Designing a minibinder against an ArsR family regulator

The target is a DNA-binding transcriptional regulator of the ArsR family, from Nonomuraea.

Target sequence: MTALHPTREQIQLVEVLAALGHPVRAQIVRTLSAQPPDTEMFCGSVLPDVPKSTLTNHWRVLREAGVIVQRPEGRKLFITLRRADLDARFPGLLDLVVQESHAM

Starting binder sequence: PTFRERIAWAAFAYRLGRRLLERLRGRPGYSAEEEREVFRQFRRRFIEIAGSPEAADRLIAGVIANDDAVLRQLEEVDAERRAAQ

The two are predicted to dock like this:
């Protein structure tokens, strides 16, 4: 069974906002948002100063909310922001995440 | 995470939701029921953190008002929590 990635139509706003209501997950999205569109990042590169064991659950929460895609390649895991899906469902969301994170 | 940190991130999510839903009103796909459900779940989250509906509603009122108001309510609620220990 592959890991759960909701389709664009299955993404629920309440789940996305709940996923973003955590400092580590907000920082992950901010980091991914700063990359060119469709950039894949090795999961260890996203927040290299945060222990991997701390991040494991956060990847799952973001994936299940529809915020990221996880792509395994060999023993590595690559992370992509679901920018096109989020922009289509919630126009302006990613810009607001960046704006609100700078205010923190 | 501390009480203050948990509230700060719940407030962040609340503000994000408010600003996004303001932009979405009037667009295809907007649902007033979905908006109500979002804020119902946020209130539930504030109740879980703050320990009572009254404290949660004060914090939410602060978030709606401005950044200084939320900080003021947070300090008052935190002090009340500590005094009840």
């Amino acid at each position: 069974m592959t890991a759960l990635h909701p389709t664009r139509e299955q993404i629920q706003l309440v789940e996305v906002l709940a996923a973003l209501g955590h400092p580590v997950r907000a920082q992950i999205v901010r980091t991914l948002s700063a990359q060119p569109p469709d950039t894949e990042m090795f999961c260890g590169s996203v927040l290299p100063d945060v222990p991997k064991s701390t991040l494991t659950n956060h990847w799952r929460v973001l994936r299940e909310a529809g915020v990221i895609v996880q792509r395994p390649e060999g023993r590595k895991l690559f992370i992509t922001l679901r920018r096109a899906d989020l922009d289509a469902r919630f126009p302006g969301l990613l810009d607001l995440v960046v704006q609100e994170s700078h205010a923190m | 995470p501390t009480f203050r940190e948990r509230i700060a991130w719940a407030a962040f999510a609340y503000r994000l939701g408010r600003r996004l839903l303001e932009r979405l009103r009037g667009r295809p796909g907007y649902s007033a029921e979905e908006e109500r459900e979002v804020f119902r779940q946020f209130r539930r989250r504030f109740i879980e953190i703050a320990g009572s509906p009254e404290a949660a509603d004060r914090l939410i009122a602060g978030v709606i008002a401005n950044d200084d108001a939320v900080l003021r309510q947070l300090e008052e609620v935190d002090a009340e929590r500590r005094a009840a220990q």

All structures and outcomes described here are computed predictions, and none has been measured in an experiment.

1. What does p.Leu21Tyr do to the starting design, our first reference? Leu21 sits in the binder's first helix and rests against target Leu13. Result: The variant is predicted to bind more weakly, so leucine stays. Tyrosine still reaches target Leu13, but binder Val38 loses its own contact with that residue. The larger ring may disturb the way the binder's helices share this hydrophobic spot.

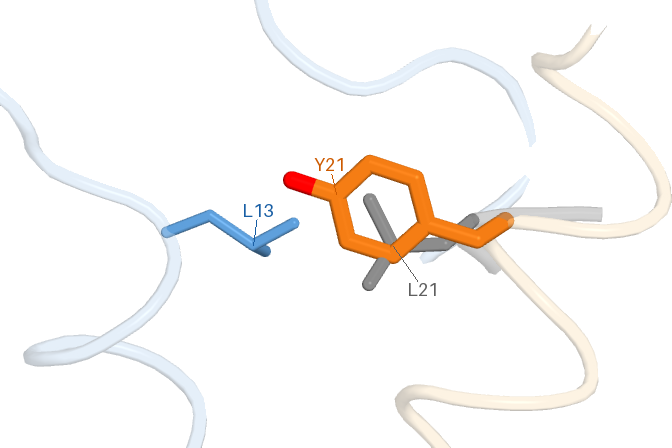
Binder mutation p.Leu21Tyr beside target Leu13, with the old side chain in gray, the new one in orange and the target in blue. In every panel, a dashed line is a polar contact in that particular model; some don't hold up in repeat predictions, and the text doesn't count them.

2. How does p.Ala13Lys fare? Binder Ala13, in the first helix, only grazes target Leu17 and Gly21. Result: Predicted binding is essentially unchanged, and the reference keeps alanine. Lysine makes fuller contact with both target residues, but that gain may be offset by the cost of confining a flexible, charged side chain near a nonpolar surface.

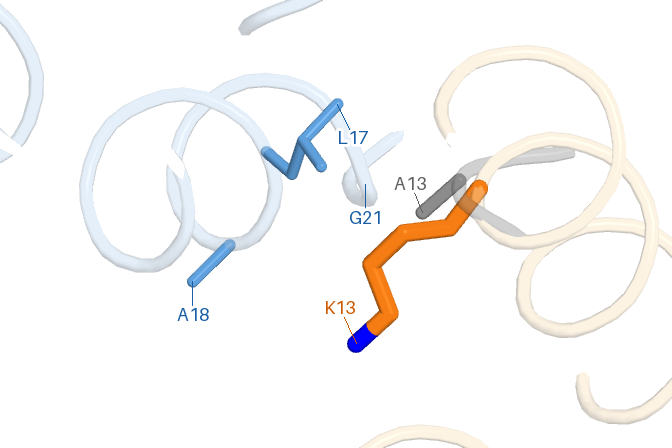
Binder mutation p.Ala13Lys with target Leu17, Ala18 and Gly21.

3. What happens with p.Leu21Pro? This mutation replaces the first-helix leucine that touches target Leu13. Result: The design is predicted to bind far more weakly and is set aside. No reliable bound arrangement emerges, so there are no new contacts to read. Proline lacks the backbone hydrogen needed for helical hydrogen bonding and probably distorts the helix.

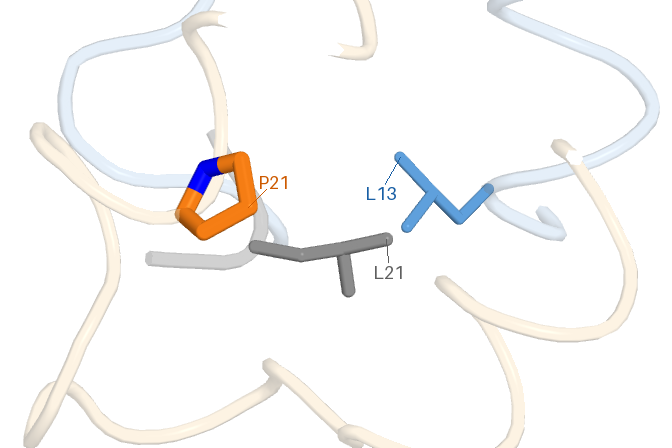
Binder mutation p.Leu21Pro next to target Leu13.

4. What is the effect of p.Leu20Lys? From the first helix, binder Leu20 nestles among target Leu13, Phe90, Leu93 and Leu96. Result: Much weaker binding is predicted, and leucine is retained. The variant cannot be placed on the target with confidence. A likely reason is that this oily patch offers a buried charge nothing to replace the water it gives up.

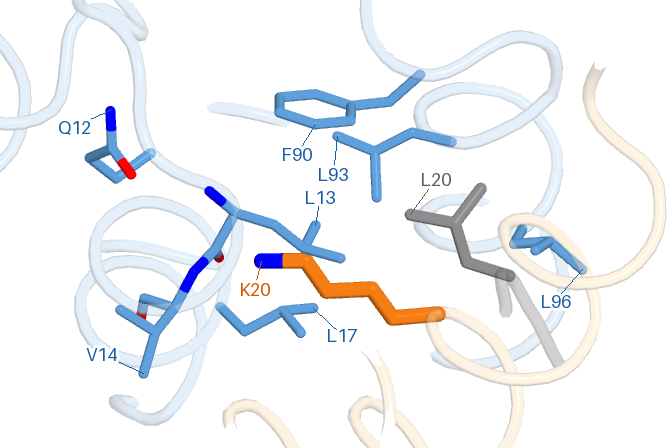
Binder mutation p.Leu20Lys, overlaid on the reference's pose, among target residues including Leu13, Phe90, Leu93 and Leu96.

5. Does p.Gly17Gln change anything? Binder Gly17 lies in the first helix, in marginal contact with target Leu17. Result: This variant is predicted to bind more weakly, so glycine remains. The glutamine and binder Val38 both settle against target Leu17, and binder Arg45 hydrogen-bonds to the backbone of target Gly21. However, binder Arg15 loses its salt bridge to target Glu100, while binder Leu16 and Leu20 part from target Leu93 and Phe90, respectively. The added bulk seems to shift the helix away from more useful contacts.

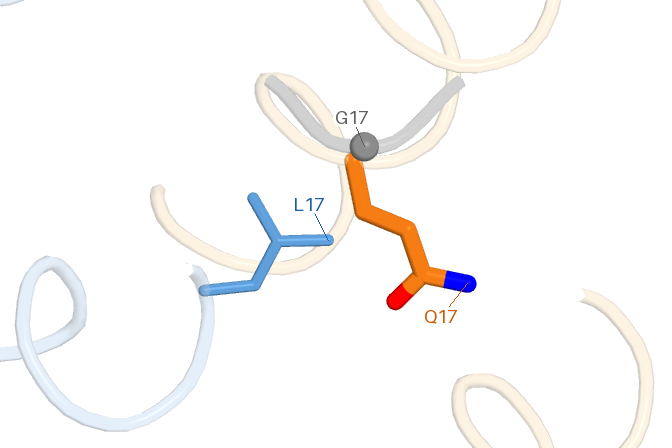
Binder mutation p.Gly17Gln facing target Leu17.

6. What about p.Ala13Tyr? An aromatic ring replaces the first-helix alanine that brushes target Leu17 and Gly21. Result: The prediction is weaker binding, and the reference stands. Tyrosine lies against target Leu17, Ala18 and Gly21. Binder Glu34 also touches target Leu13 and hydrogen-bonds to its backbone, and binder Val38 reaches target Leu17. These gains do not explain the outcome, though a rigid ring may be harder to accommodate here than flexible lysine.

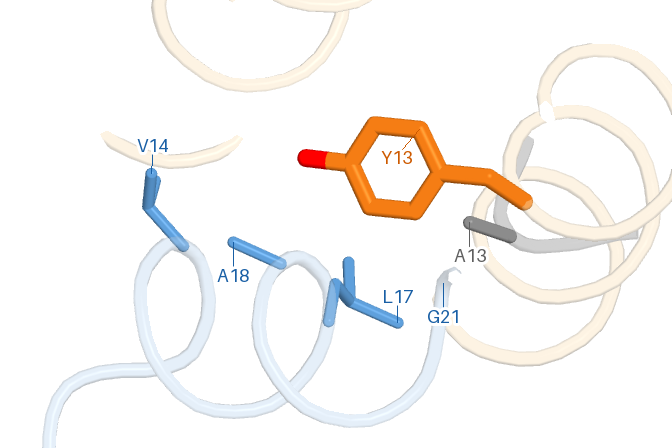
Binder mutation p.Ala13Tyr with target Val14, Leu17, Ala18 and Gly21.

7. How does the design respond to p.Arg19Pro? Binder Arg19, in the first helix, leans on target Leu96, hydrogen-bonds to target Gln99 and forms a salt bridge with target Glu100. Result: It is predicted to bind far more weakly, and arginine is kept. The modelled complex is too uncertain to interpret. Proline cannot supply arginine's polar interactions and, as at position 21, probably disrupts the main binding helix.

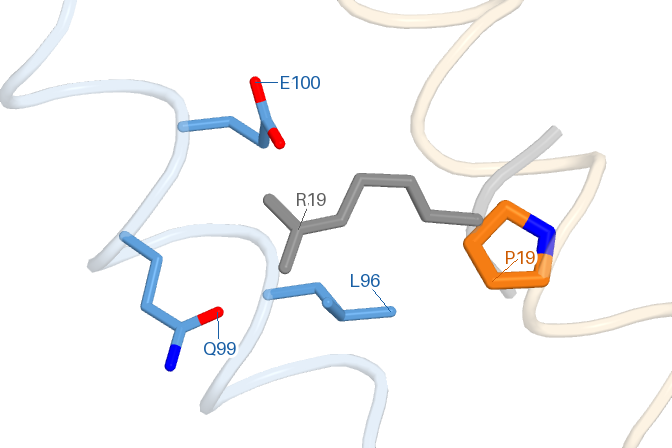
Binder mutation p.Arg19Pro with target Leu96, Gln99 and Glu100.

8. What follows from p.Phe42Leu? Phe42 belongs to the binder's second helix and contacts target Leu17. Result: The variant is predicted to bind more tightly and becomes the reference. Leucine keeps the contact with target Leu17, while binder Val38 lets go of target Val14. The contacts alone do not account for the gain, but the smaller hydrophobic side chain may fit with less strain.

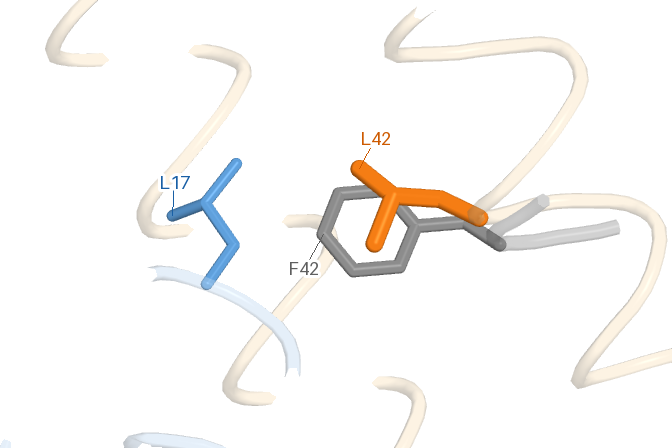
Binder mutation p.Phe42Leu beside target Leu17.

9. Where does p.Leu24Gln lead? Near the end of the first helix, binder Leu24 rests on Pro91 in a target loop. Result: Tighter binding is predicted, so this mutation joins p.Phe42Leu in the reference. Glutamine forms a hydrogen bond to the backbone of target Pro91. Elsewhere, binder Trp9 gains contact with target Ala26 and Met104, and binder Arg27 leaves target Pro91. Loops often expose unpaired backbone groups, which may be why an amide suits this spot.

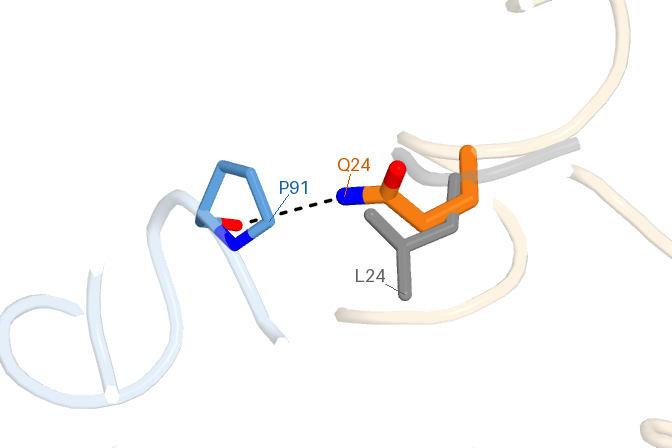
Binder mutation p.Leu24Gln beside target Pro91.

10. What does p.Arg23Tyr bring? Binder Arg23, in the first helix, lies against target Leu96. Result: With tyrosine, the binder is predicted to bind far more weakly, and the mutation is dropped. The ring contacts target Pro91 instead of Leu96. Binder Arg19 also loses its hydrogen bond to target Gln99, and binder Leu42 separates from target Leu17. Leaving the target's Leu96 for another site plausibly unsettles the wider interface.

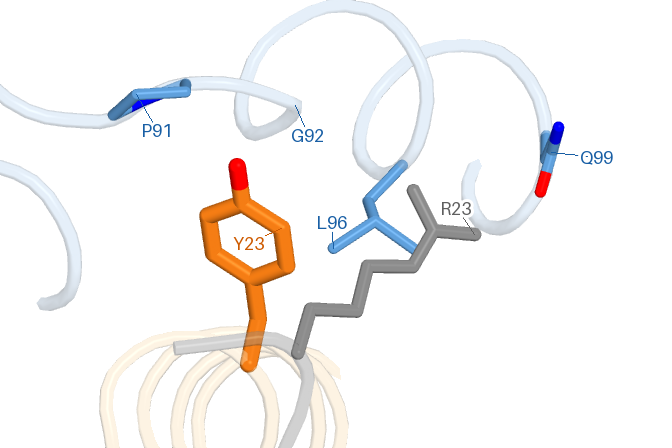
Binder mutation p.Arg23Tyr with target Pro91, Gly92, Leu96 and Gln99.

11. How does p.Gln24Val compare with the reference? Gln24, in the binder's first helix, hydrogen-bonds to the backbone of target Pro91. Result: Predicted binding is much weaker, so glutamine stays. Valine scarcely reaches that proline, and a new hydrogen bond from binder Tyr30 to the backbone of target Arg89 does not compensate. Both leucine and valine trail glutamine here, suggesting that the position rewards reach combined with a polar tip.

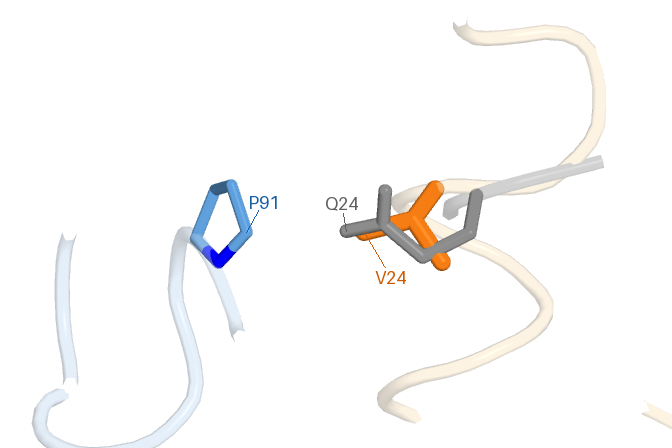
Binder mutation p.Gln24Val next to target Pro91.

12. What comes of p.Arg15Val? Binder Arg15 extends from the first helix to form a salt bridge with target Glu100. Result: The variant is predicted to bind more weakly and is not carried forward. Valine has only a glancing contact with the glutamate. Loss of the charge pair is the simplest explanation, and valine's lower preference for helices may contribute.

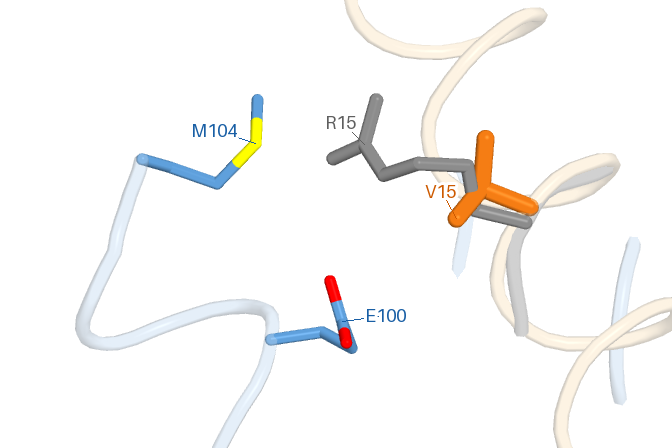
Binder mutation p.Arg15Val with target Glu100 and Met104.

13. Does p.Val38Leu make a difference? In the current reference, binder Val38 touches target Leu13 from the second helix. Result: Weaker binding is predicted, leaving valine in place. Leucine spreads across target Leu13, Val14 and Leu17, but binder Leu21 loses its hold on target Leu13. As with p.Leu21Tyr, enlarging one of these binder neighbors appears to displace the other.

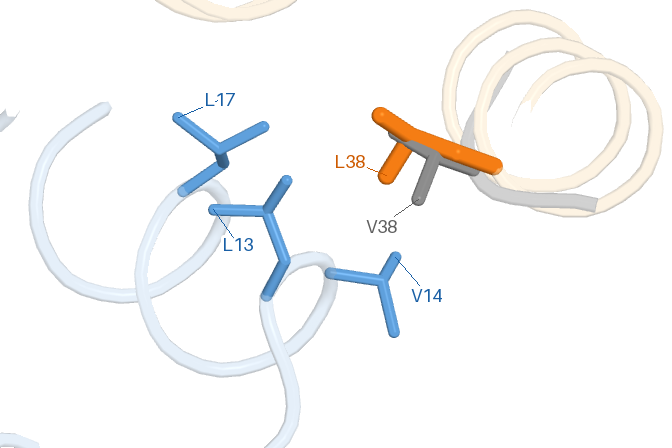
Binder mutation p.Val38Leu with target Leu13, Val14 and Leu17.

14. What is the outcome of p.Phe12Ile? Binder Phe12, in the first helix, contacts target Leu20, Glu100, Ser101 and Met104. Result: This design is predicted to bind more weakly, and the reference is unchanged. Isoleucine touches only target Gly21, and binder Trp9 loses contact with target Gly21, Ala26 and Met104. New interactions join binder Arg23 to target Gln99, binder Leu42 to target Val14 and binder Arg45 to target Glu15. They apparently fall short of replacing the lost packing.

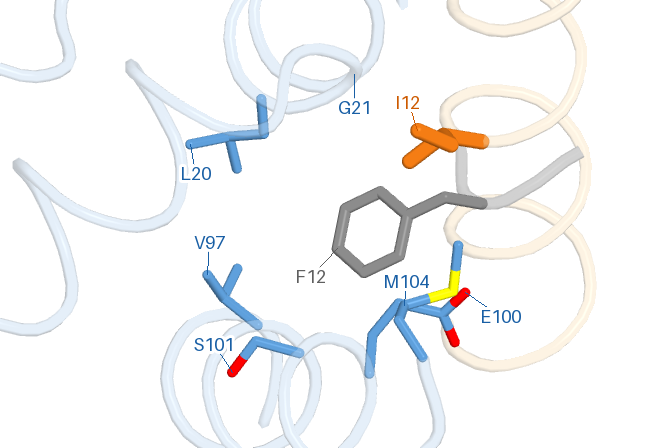
Binder mutation p.Phe12Ile with target Leu20, Gly21, Val97, Glu100, Ser101 and Met104.

15. How does p.Phe12Arg turn out? It replaces the same first-helix ring, which lies against target Leu20, Glu100, Ser101 and Met104. Result: The variant is predicted to bind more tightly and takes over as the reference. Arginine touches target Gly21 and Pro23, hydrogen-bonds to that glycine's backbone and forms a salt bridge with target Glu100, although it sits near the like charge of target Arg30. Binder Ala13 gains contact with target Leu17, binder Leu42 meets target Val14, and binder Arg45 pairs with target Glu15. Binder Trp9 gives up target Gly21, Pro23 and Ala26. Since isoleucine produces several of the same shifts, arginine's own polar interactions are the likelier source of the gain.

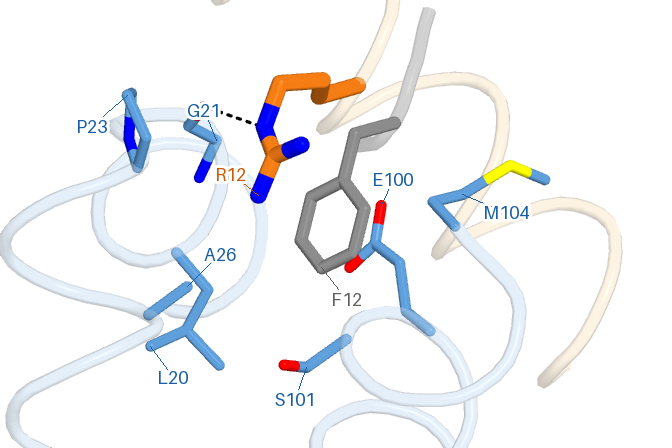
Binder mutation p.Phe12Arg among target residues including Gly21, Pro23 and Glu100.

16. What happens on introducing p.Gln41Tyr? Binder Gln41, in the second helix, sits against target Val14. Result: Far weaker binding is predicted, so glutamine is retained. Tyrosine still touches target Val14, as binder Val38 now does, and binder Trp9 regains target Gly21 and Pro23. However, binder Leu42 loses target Val14, and binder Arg45 loses both its salt bridge to target Glu15 and its contact with target Ala18. The ring may push this stretch of helix out of position.

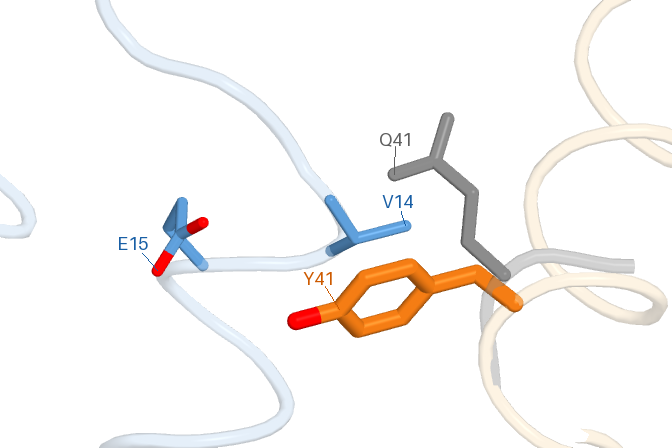
Binder mutation p.Gln41Tyr with target Val14 and Glu15.

17. What effect does p.Arg23Gln have? Arg23, in the binder's first helix, still rests on target Leu96. Result: The variant is predicted to bind about as tightly as the reference, which keeps arginine. Glutamine preserves the contact with target Leu96. Taken with the tyrosine variant, this suggests that a flexible side chain lying against that leucine matters more than a positive charge.

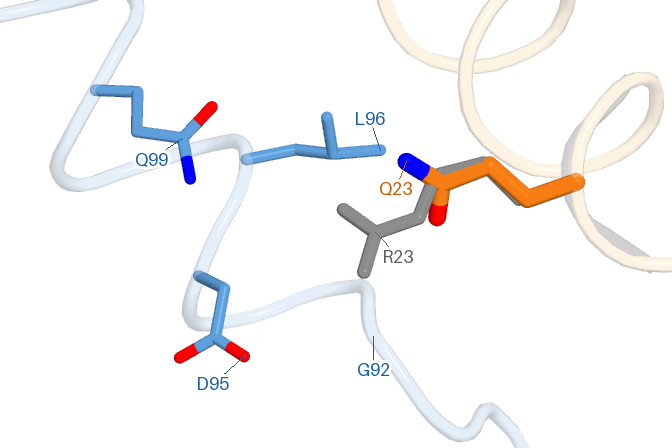
Binder mutation p.Arg23Gln with target Gly92, Asp95, Leu96 and Gln99.

The best design in the series carries p.Phe12Arg + p.Leu24Gln + p.Phe42Leu. It is predicted to bind far more tightly than the starting design, and its interface is modelled with confidence.

Final binder sequence: PTFRERIAWAARAYRLGRRLLERQRGRPGYSAEEEREVFRQLRRRFIEIAGSPEAADRLIAGVIANDDAVLRQLEEVDAERRAAQ

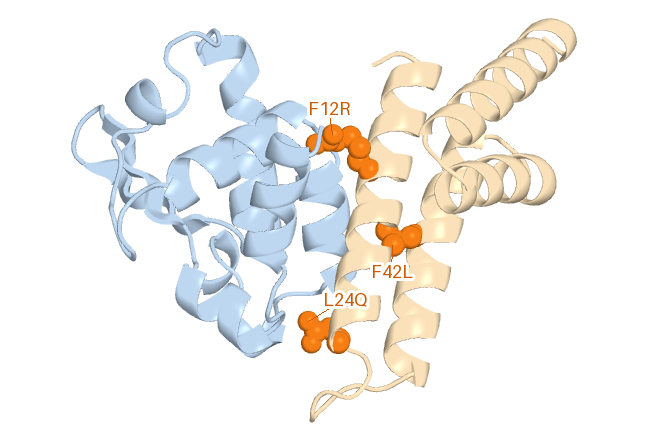
The whole final complex, with the target in pale blue, the binder in pale orange and side chains that differ from the start as orange spheres.

The predictions favor a binder with a hydrophobic center on its first helix. Binder Leu16, Leu20 and Leu21 together cover target Leu13, Leu17, Leu20, Leu93, Leu96 and Val97, with binder Arg19 and Arg23 also lying against target Leu96. On the second helix, moderate size is preferred: valine over leucine at 38, glutamine over tyrosine at 41 and leucine over phenylalanine at 42. In the final model, these side chains meet target Leu13 and Val14.

Around that center, the predictions favor long polar side chains. Binder Arg12 reaches target Glu100 and the backbone of target Gly21, binder Gln24 bonds to the backbone of target Pro91, and binder Arg45 pairs with target Glu15. Arginine is also preferred to valine at binder position 15, although its salt bridge is absent from the final model. Binder position 23 accepts arginine or glutamine, and position 13 accepts alanine or lysine.

The binder changes to avoid, by these predictions, are proline within the first helix, lysine at 20, glutamine in place of Gly17, isoleucine at 12, valine at 24, and tyrosine at 13, 21, 23 or 41. Several larger side chains add contacts yet weaken predicted binding, so each mutation is best judged by what happens to its neighbors as well as by what it touches.